# A nanobody interface on ribosomal protein uL29

An arginine stands out on this target, projecting from a helix beside a lysine to form a basic patch opposite a loop of the starting nanobody. The target is large ribosomal subunit protein uL29 from the Parcubacteria group. All structures were computed, and each outcome was inferred from how a prediction model rated the interface, with nothing measured.

Target sequence: MDFQDISKKSKEDLQTLLSEQREELRELRFKLAANQLKSVRKVRVARNTIARIQTRLKQMQSEETTTA

Starting nanobody: QVQLQESGGGLVQAGGSLRLSCAASGHSISRYAMGWFRQAPGKEREFVGAILRLSGATSYADSVKDRFTISRDNAKNTVYLEMNNLKPEDTAVYYCAADEVAPGGDYRPEDFDYWGQGTQVTVSS

Co-folded model of the target and the binder:
């Protein structure tokens, strides 16, 4: 599954990736709170990736409504 | 601590193929996002591709997309980089890297905690 082609992924694949990125963000936040995270920018990357996936999923929902 | 050992580098003609291996020991690679980076002489280490630990989703640098393929074999505790249609610009030392918590997107060397020693790939014209 090619992660970087979000615009071309099925809804099902996007939901799978979203779940994974939320899990990674949870782990990052835990490490950050425990003062064990070297690369704080990973938190921003995770949030950014989650936002992109959510935006695409919302767009797909809009397309379904408009088409009907 | 995971330890990484790259192999499979060498000299190849332009248009040729190579398969690099990254054997891991100490921990299972299933616990890590795995990445490949490369460094040409006088240049900074650059991202080649990565495979996420949970979904197995892959991502590639634009310069290698559609030519390189990352796969993992958890049973052999090994990650592979299959390189096809090689170009002289692909000449570099290739490094395997691992990271316990890697979100998808925007991969940089400072994001990875564990590194192999590198294997040289030379592509002649």
């Amino acid at each position: 599954m090619d992660f970087q082609d979000i615009s071309k992924k099925s809804k099902e694949d996007l939901q799978t990736l979203l779940s994974e990125q939320r899990e990674e963000l949870r782990e990052l936040r835990f490490k950050l709170a425990a003062n064990q995270l070297k690369s704080v920018r990973k938190v921003r990357v995770a949030r950014n990736t989650i936002a992109r996936i959510q935006t695409r999923l919302k767009q797909m929902q809009s397309e379904e409504t408009t088409t009907a | 601590q995971v330890q990484l050992q790259e192999s499979g580098g060498g000299l190849v003609q332009a248009g040729g193929s190579l398969r690099l291996s990254c054997a891991a020991s100490g921990h299972s690679i299933s616990r890590y996002a795995m990445g490949w980076f490369r460094q040409a002489p006088g240049k900074e280490r650059e991202f080649v591709g990565a495979i996420l630990r949970l979904s197995g989703a892959t991502s590639y640098a634009d310069s290698v997309k559609d030519r390189f393929t990352i796969s993992r074999d958890n049973a052999k505790n090994t990650v592979y980089l299959e390189m096809n249609n090689l170009k002289p610009e692909d000449t570099a030392v290739y490094y395997c890297a691992a990271d316990e918590v890697a979100p998808g997107g925007d991969y940089r060397p400072e994001d990875f905690d564990y590194w192999g020693q590198g294997t040289q790939v030379t592509v002649s014209s």

Numbering is sequential along each chain, without an antibody scheme. The patch consists of the target's Arg41 and Lys42, which the binder's CDR3 met with aspartates, while CDR2 lay against the target's acidic Glu20 and Glu24. Every mutation below was made in the binder, on the running best, which began as the starting design.

## CDR2 and the target's N-terminal region

The first trial was Ala57Phe in CDR2, where the alanine only grazed the target's Met1 and Leu17. Computed binding went up, and this became the running best. The ring rested on the target's Asp13 and Leu17, and the binder's Ser59 gained contact with Met1. The larger side chain probably covered a partly greasy surface that alanine left open.

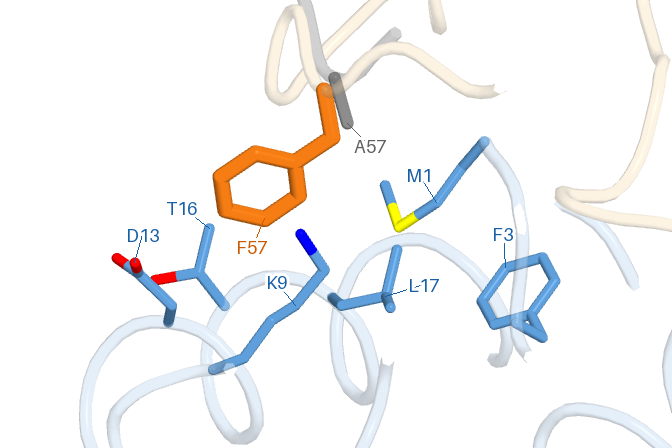
Ala57Phe near the target's Asp13 and Leu17, with the old side chain gray, the new one orange and target residues blue. In every panel, a dashed line is a polar contact in that particular model; the text goes by what most predictions agree on, which may be fewer bonds.

Ser59Ala in CDR2 was paired with Gly104Asn in CDR3. The serine had touched the target's Met1, and the glycine's backbone had hydrogen-bonded to its Gln21 and Thr49. The pair was predicted to diminish binding. Ala59 had no stable partner, and Asn104 kept the Thr49 bond but merely leaned on Gln21. Either loss could have been responsible.

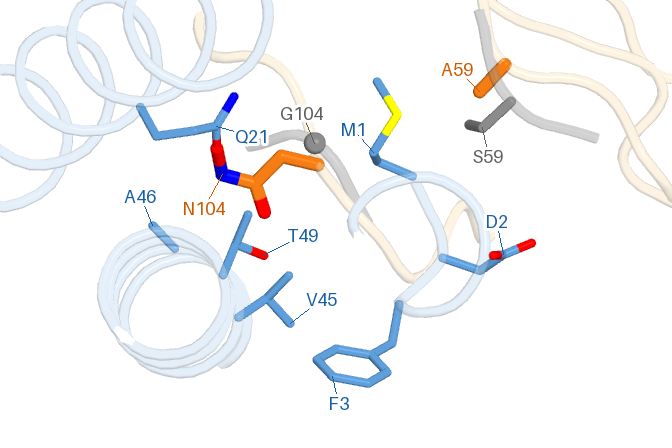
Gly104Asn and Ser59Ala with the target's Met1, Gln21 and Thr49.

Phe57Ser replaced the ring lying on the target's Asp13 and Leu17 with a small polar group. The modelled interaction got weaker. Serine touched the target's Phe3 instead, and the binder's Ser59 left Met1, which supported the idea that Leu17 is best covered by a bulky, nonpolar side chain.

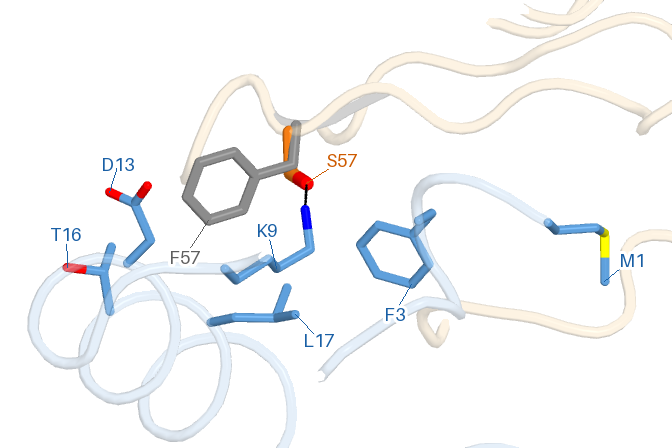
Phe57Ser near the target's Phe3, Asp13 and Leu17.

## The acidic helix and the basic patch

Leu54Ile in CDR2 came with Asp111Ser in CDR3. Leu54 had rested on the target's Glu20 and bonded to it through the backbone. Asp111 had a salt bridge to the target's Arg41, a hydrogen bond to Ser39, and both packing and a backbone bond with Lys42. Computed binding went down. Ile54 kept its hold on Glu20 and added Glu23, whereas Ser111 gave up Ser39 and traded the salt bridge for a hydrogen bond. The missing charge was a plausible cause, though untested alone.

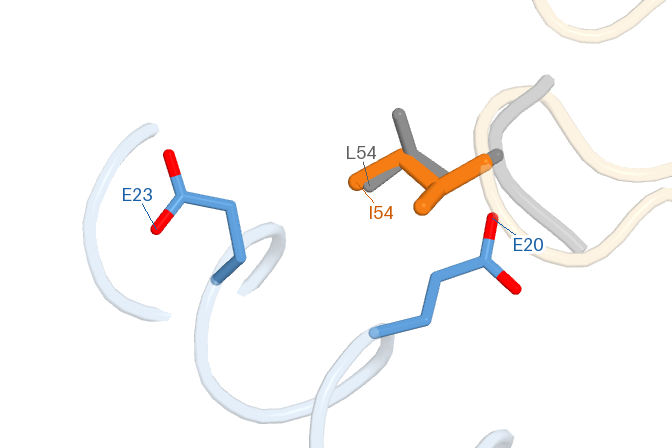
Leu54Ile beside the target's Glu20 and Glu23.

Glu100Tyr and Gly105Thr both altered CDR3. The glutamate had formed a salt bridge with the target's Lys31, and the glycine had brushed its Met1, Phe3 and Val45. This variant was predicted to bind far more weakly. Tyr100 hardly reached the target, Thr105 pressed on Met1, and the binder's Val101 and Pro103 lost contact with Lys31 and Ala46, respectively. Losing a charge pair or stiffening the loop may have displaced these neighbours.

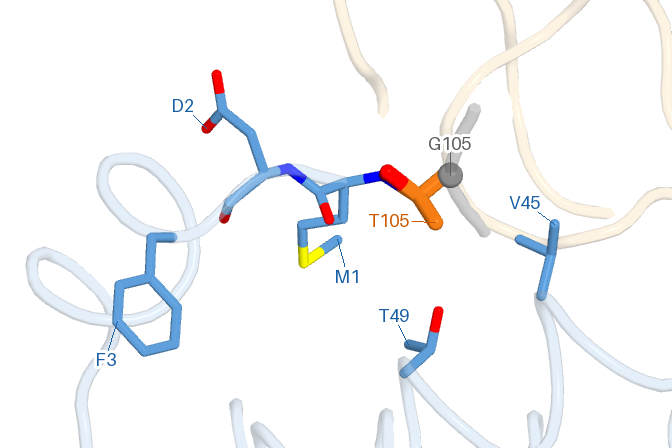
Gly105Thr among the target's Met1, Phe3 and Val45.

Val101Leu lengthened a CDR3 residue that sat against the target's Glu24, Glu27, Leu28 and Lys31, with a backbone bond to Lys42. Computed binding was essentially unchanged, so valine stayed. Leucine kept everything but Glu24, suggesting that either side chain could cover Leu28 and the carbon stems of the charged residues around it.

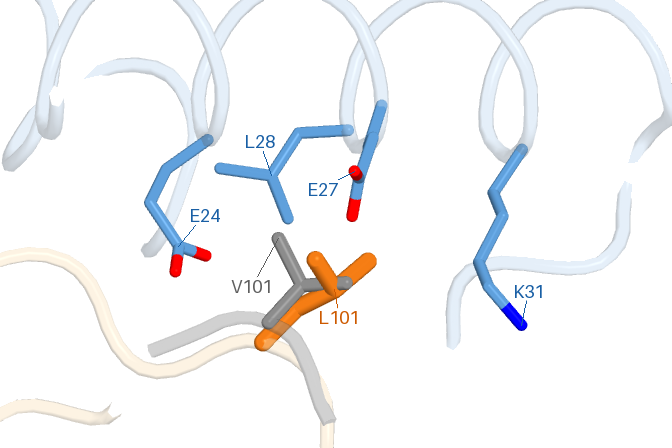
Val101Leu against the target's Glu24, Glu27, Leu28 and Lys31.

Arg53Asn and Phe57Asp changed CDR2, where the arginine had salt bridges to the target's Glu24 and Glu27 and the ring covered its Asp13 and Leu17. Together they were predicted to impair binding severely. No reliable pose emerged, so new contacts could not be read. Removing a positive charge and adding a negative one would be expected to suit this acidic face poorly.

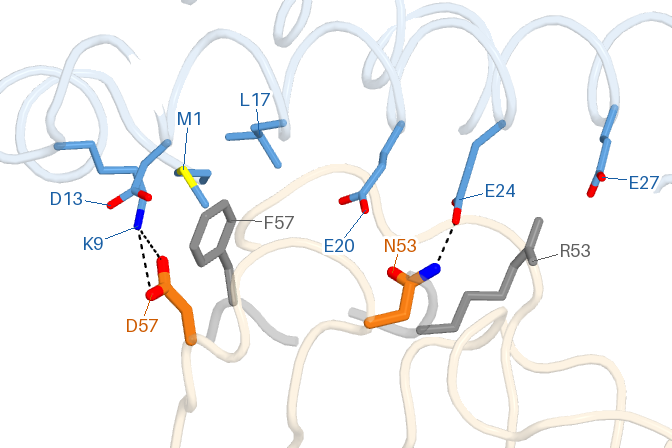
Phe57Asp and Arg53Asn with the target's Asp13, Leu17, Glu24 and Glu27.

Gly104Tyr and Asp111Leu removed the glycine bonded to the target's Gln21 and Thr49 and the aspartate engaging its Ser39, Arg41 and Lys42. Computed binding went down sharply. Tyr104 lay against the target's Ile6, Lys9, Leu17 and Thr49, and Leu111 against Arg41 and Val45, but their polar bonds were gone, as was the binder's Val101 backbone bond to Lys42. Added bulk apparently could not replace that network.

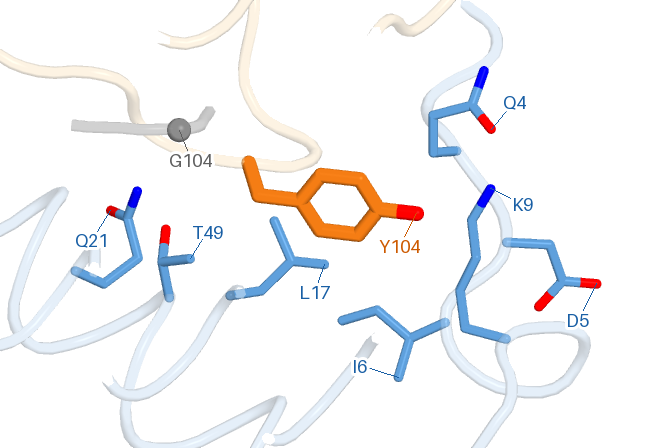
Gly104Tyr near the target's Ile6, Lys9, Leu17 and Thr49.

## Around the target's Leu28 and Glu20

Val101Leu returned alongside Met34Phe in CDR1. The valine had contacted the target's Glu24, Glu27, Leu28, Lys31 and Lys42, while the methionine had no lasting target contact. The modelled interaction got stronger, and both mutations entered the running best. Leu101 behaved as before, and Phe34 also stayed off the target. Since leucine alone had been neutral, Phe34 probably mattered, perhaps by supporting the loops from within, but the contacts did not explain the gain.

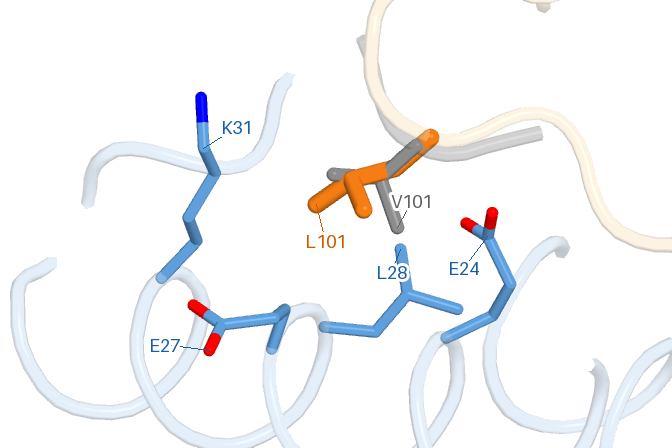
Val101Leu beside the target's Glu27, Leu28 and Lys31.

Ser55Ala removed a hydroxyl from a CDR2 residue that bonded to the target's Glu20 through both side chain and backbone. Computed binding held about level, and serine was retained. Alanine kept the backbone bond, and the binder's Arg53 added its own to Glu20. The hydroxyl therefore seemed dispensable.

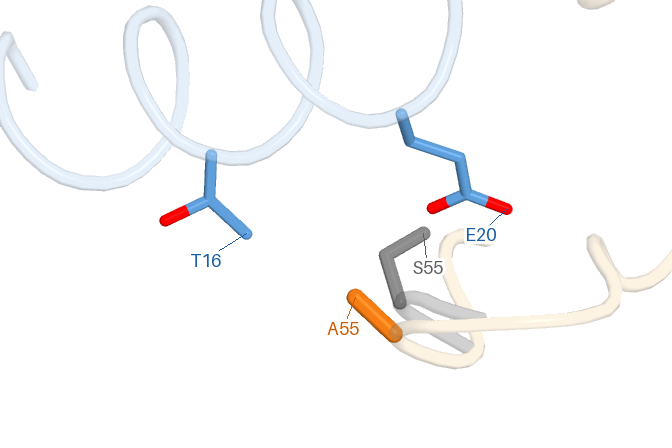
Ser55Ala beside the target's Thr16 and Glu20.

Phe57Ala and Leu101Val restored two starting residues. The ring had by now covered the target's Asp13, Thr16 and Leu17, and the leucine its Glu27, Leu28 and Lys31. The result was predicted to bind more weakly. Val101 regained Glu24, but Ala57 only skimmed the target's Phe3 and Leu17. Given the earlier tie between valine and leucine, losing the ring was the likelier cause.

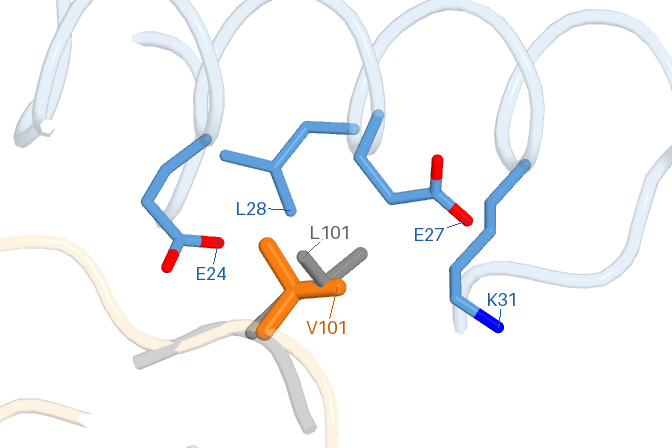
Leu101Val with the target's Glu24, Glu27, Leu28 and Lys31.

Ser55Lys put a positive charge in place of the serine hydrogen-bonded to the target's Glu20. It was predicted to impair binding. Lysine formed no salt bridge, settling on the target's Thr16 and losing even the backbone bond that alanine had kept. That bond may have mattered more than a nearby opposite charge.

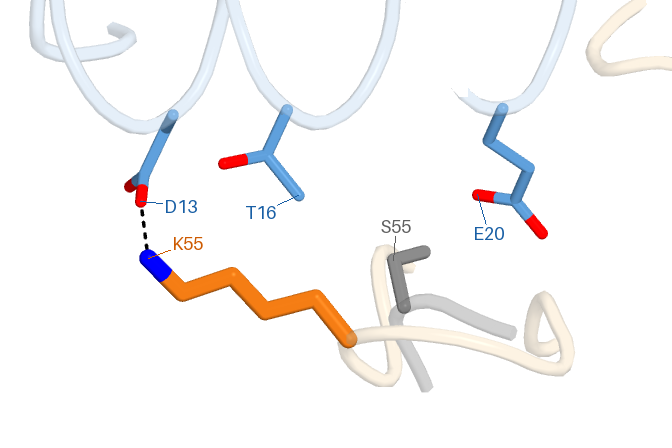
Ser55Lys near the target's Asp13, Thr16 and Glu20.

Leu54Gly and Ser55His changed neighbours that both hydrogen-bonded to the target's Glu20, with the leucine also packed against it. The combination was predicted to boost binding and became the running best. His55 reached the target's Thr16 while preserving the backbone bond, although Gly54 and the binder's Leu52 largely withdrew from Glu20. Glycine may have freed the loop to seat the histidine, but neither mutation was tested alone.

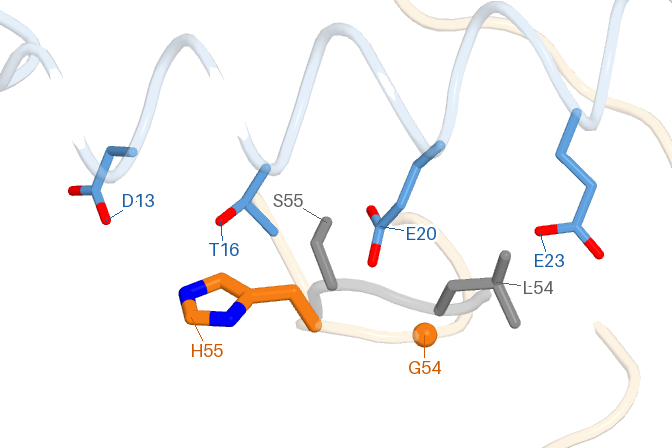
Ser55His and Leu54Gly near the target's Thr16, Glu20 and Glu23.

His55Ser was combined with Leu101Ile. The histidine had engaged the target's Thr16 and Glu20, and the leucine its Glu27, Leu28, Lys31 and Lys42. The modelled interaction got much weaker. Ser55 bonded to Glu20 but left Thr16, and Ile101 added Glu24. Elsewhere the binder's Glu100 paired with Lys31, but its Arg53 lost Glu24 and its Pro103 lost Leu28. Both loops seemed to shift, and either mutation could have contributed.

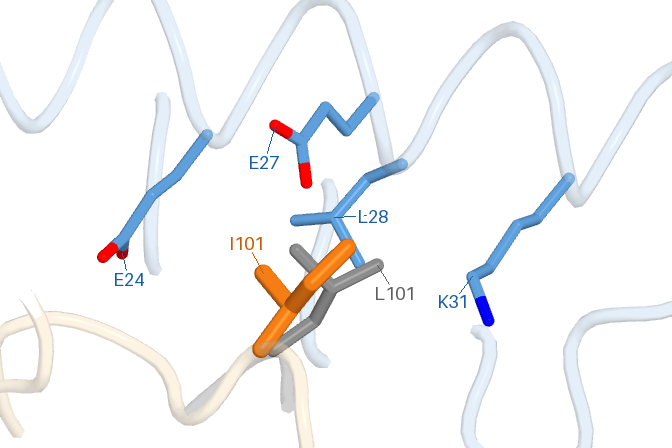
Leu101Ile against the target's Glu24, Glu27, Leu28 and Lys31.

## CDR3 and the Leu17 patch

Phe57Leu and Asp99His replaced the ring on the target's Asp13, Thr16 and Leu17 and a CDR3 salt bridge to its Lys42. Computed binding went down steeply, and the complex could not be placed with confidence. Disturbing anchors in both loops at once may have been too much, though their shares remained unknown.

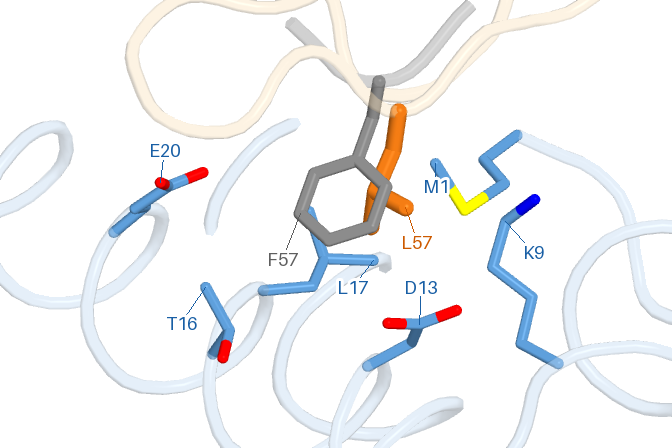
Phe57Leu near the target's Asp13, Thr16 and Leu17.

Leu101Tyr came with Arg108Lys, also in CDR3. The leucine had rested on the target's Glu27, Leu28 and Lys31, and the arginine on Arg41 despite their like charges. The pair was predicted to diminish binding. Both new residues kept those partners, but the binder's Pro103 lost Leu28 and its Gly104 lost the Thr49 bond. The larger tyrosine may have nudged the loop aside, although lysine could also have played a part.

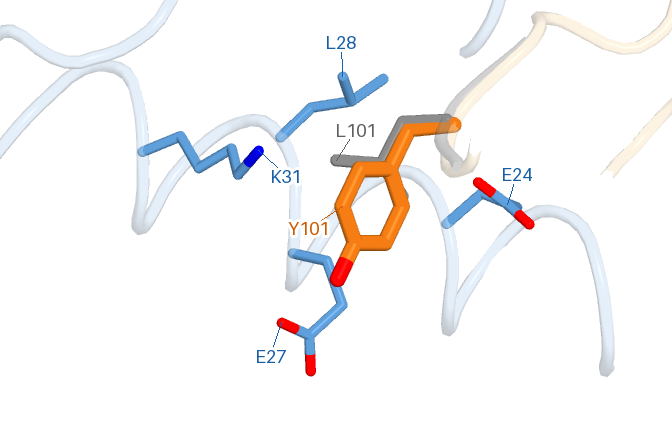
Leu101Tyr beside the target's Glu27, Leu28 and Lys31.

Leu101Ile and Asp111Thr altered the leucine over the target's Leu28 and the aspartate holding its Ser39, Arg41 and Lys42. This design was predicted to bind much more weakly. Ile101 again added Glu24 while the binder's Pro103 left Leu28. Thr111 kept only the backbone bond to Lys42, and the binder's Asp106 lost its backbone bond to Arg41. A loosened grip on the basic patch probably contributed, though isoleucine was never tested separately.

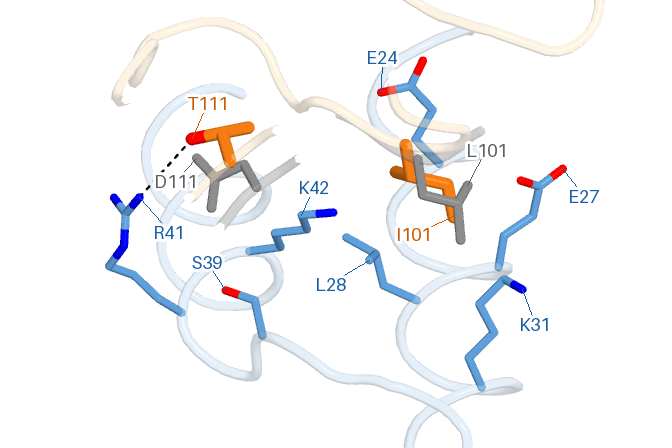
Leu101Ile and Asp111Thr with the target's Leu28, Ser39, Arg41 and Lys42.

Phe57His accompanied Pro103Trp. The phenylalanine had covered the target's Asp13, Thr16 and Leu17, and the CDR3 proline had nestled among its Leu28, Lys42, Val45 and Ala46. Computed binding went down a long way. His57 lost Thr16, Trp103 lost Leu28 and Ala46, and the binder's Leu101 lost its bond to Lys42. Despite new contacts elsewhere, tryptophan may have been too large for the hollow, or histidine too polar for Leu17.

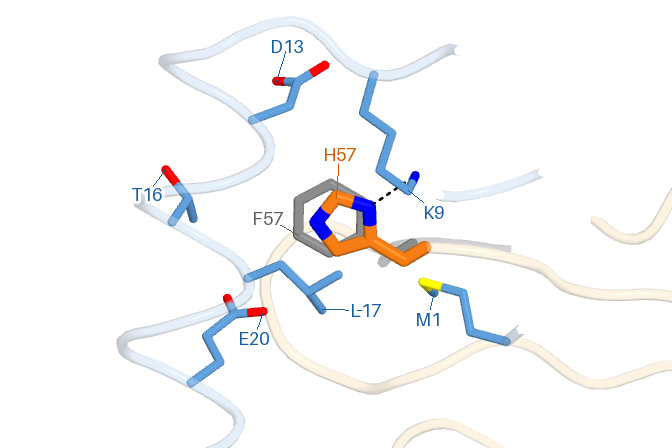
Phe57His near the target's Asp13, Thr16 and Leu17.

Leu101Lys charged the residue that lay on the target's Glu27, Leu28 and Lys31 and bonded to Lys42. The modelled interaction got weaker. Lysine kept the packing but made no salt bridge and lost the backbone bond, while the binder's Pro103 slipped off Leu28. A charge probably sat poorly between the target's Leu28 and its own Lys31.

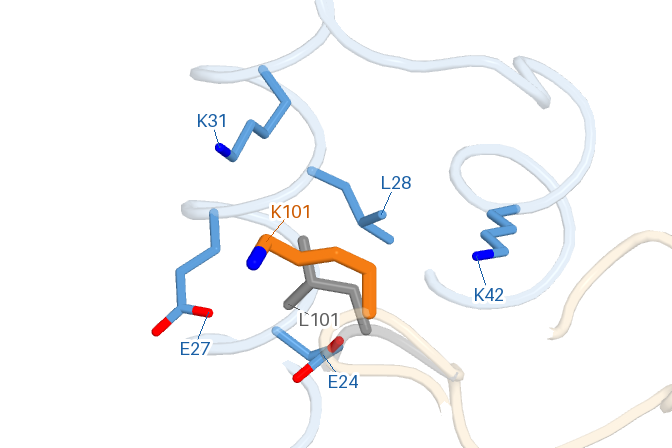
Leu101Lys among the target's Glu27, Leu28, Lys31 and Lys42.

## The interface as a whole

The best design overall carried Met34Phe, Leu54Gly, Ser55His, Ala57Phe and Val101Leu. It was predicted to bind far more tightly than the start, with a confidently modelled interface.

Final nanobody: QVQLQESGGGLVQAGGSLRLSCAASGHSISRYAFGWFRQAPGKEREFVGAILRGHGFTSYADSVKDRFTISRDNAKNTVYLEMNNLKPEDTAVYYCAADELAPGGDYRPEDFDYWGQGTQVTVSS

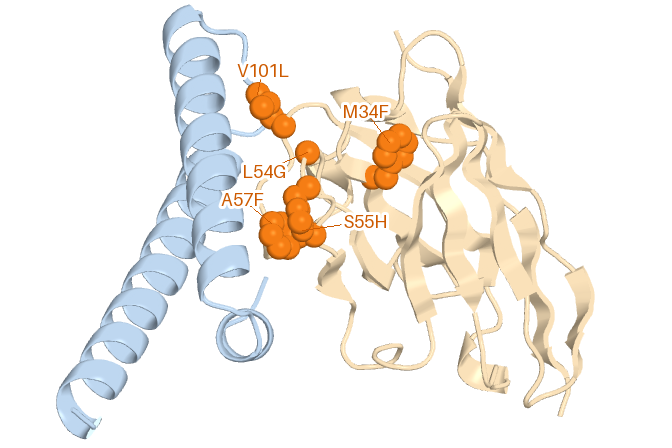
The final complex, with the target pale blue, the binder pale orange and side chains that differ from the start as orange spheres.

In CDR2, the predictions favored phenylalanine at binder position 57 over the target's Leu17, and histidine at 55, together with Gly54, reaching Thr16 while keeping a backbone bond to Glu20. Arg53 supplied a positive charge for the target's Glu24 and Glu27. Away from the interface, Phe34 appeared helpful alongside Leu101.

In CDR3, they favored aspartates at binder positions 99, 106 and 111 facing the target's Arg41 and Lys42, leucine or valine at 101 over Leu28, a compact Pro103, and Gly104 bonding to Gln21 and Thr49. Support for the charged anchors, proline and glycine came from contacts and paired mutations only. The predictions argued against small residues at 57, lysine at 55 or 101, and, less directly, neutralizing the anchors or crowding CDR3 with large aromatic rings.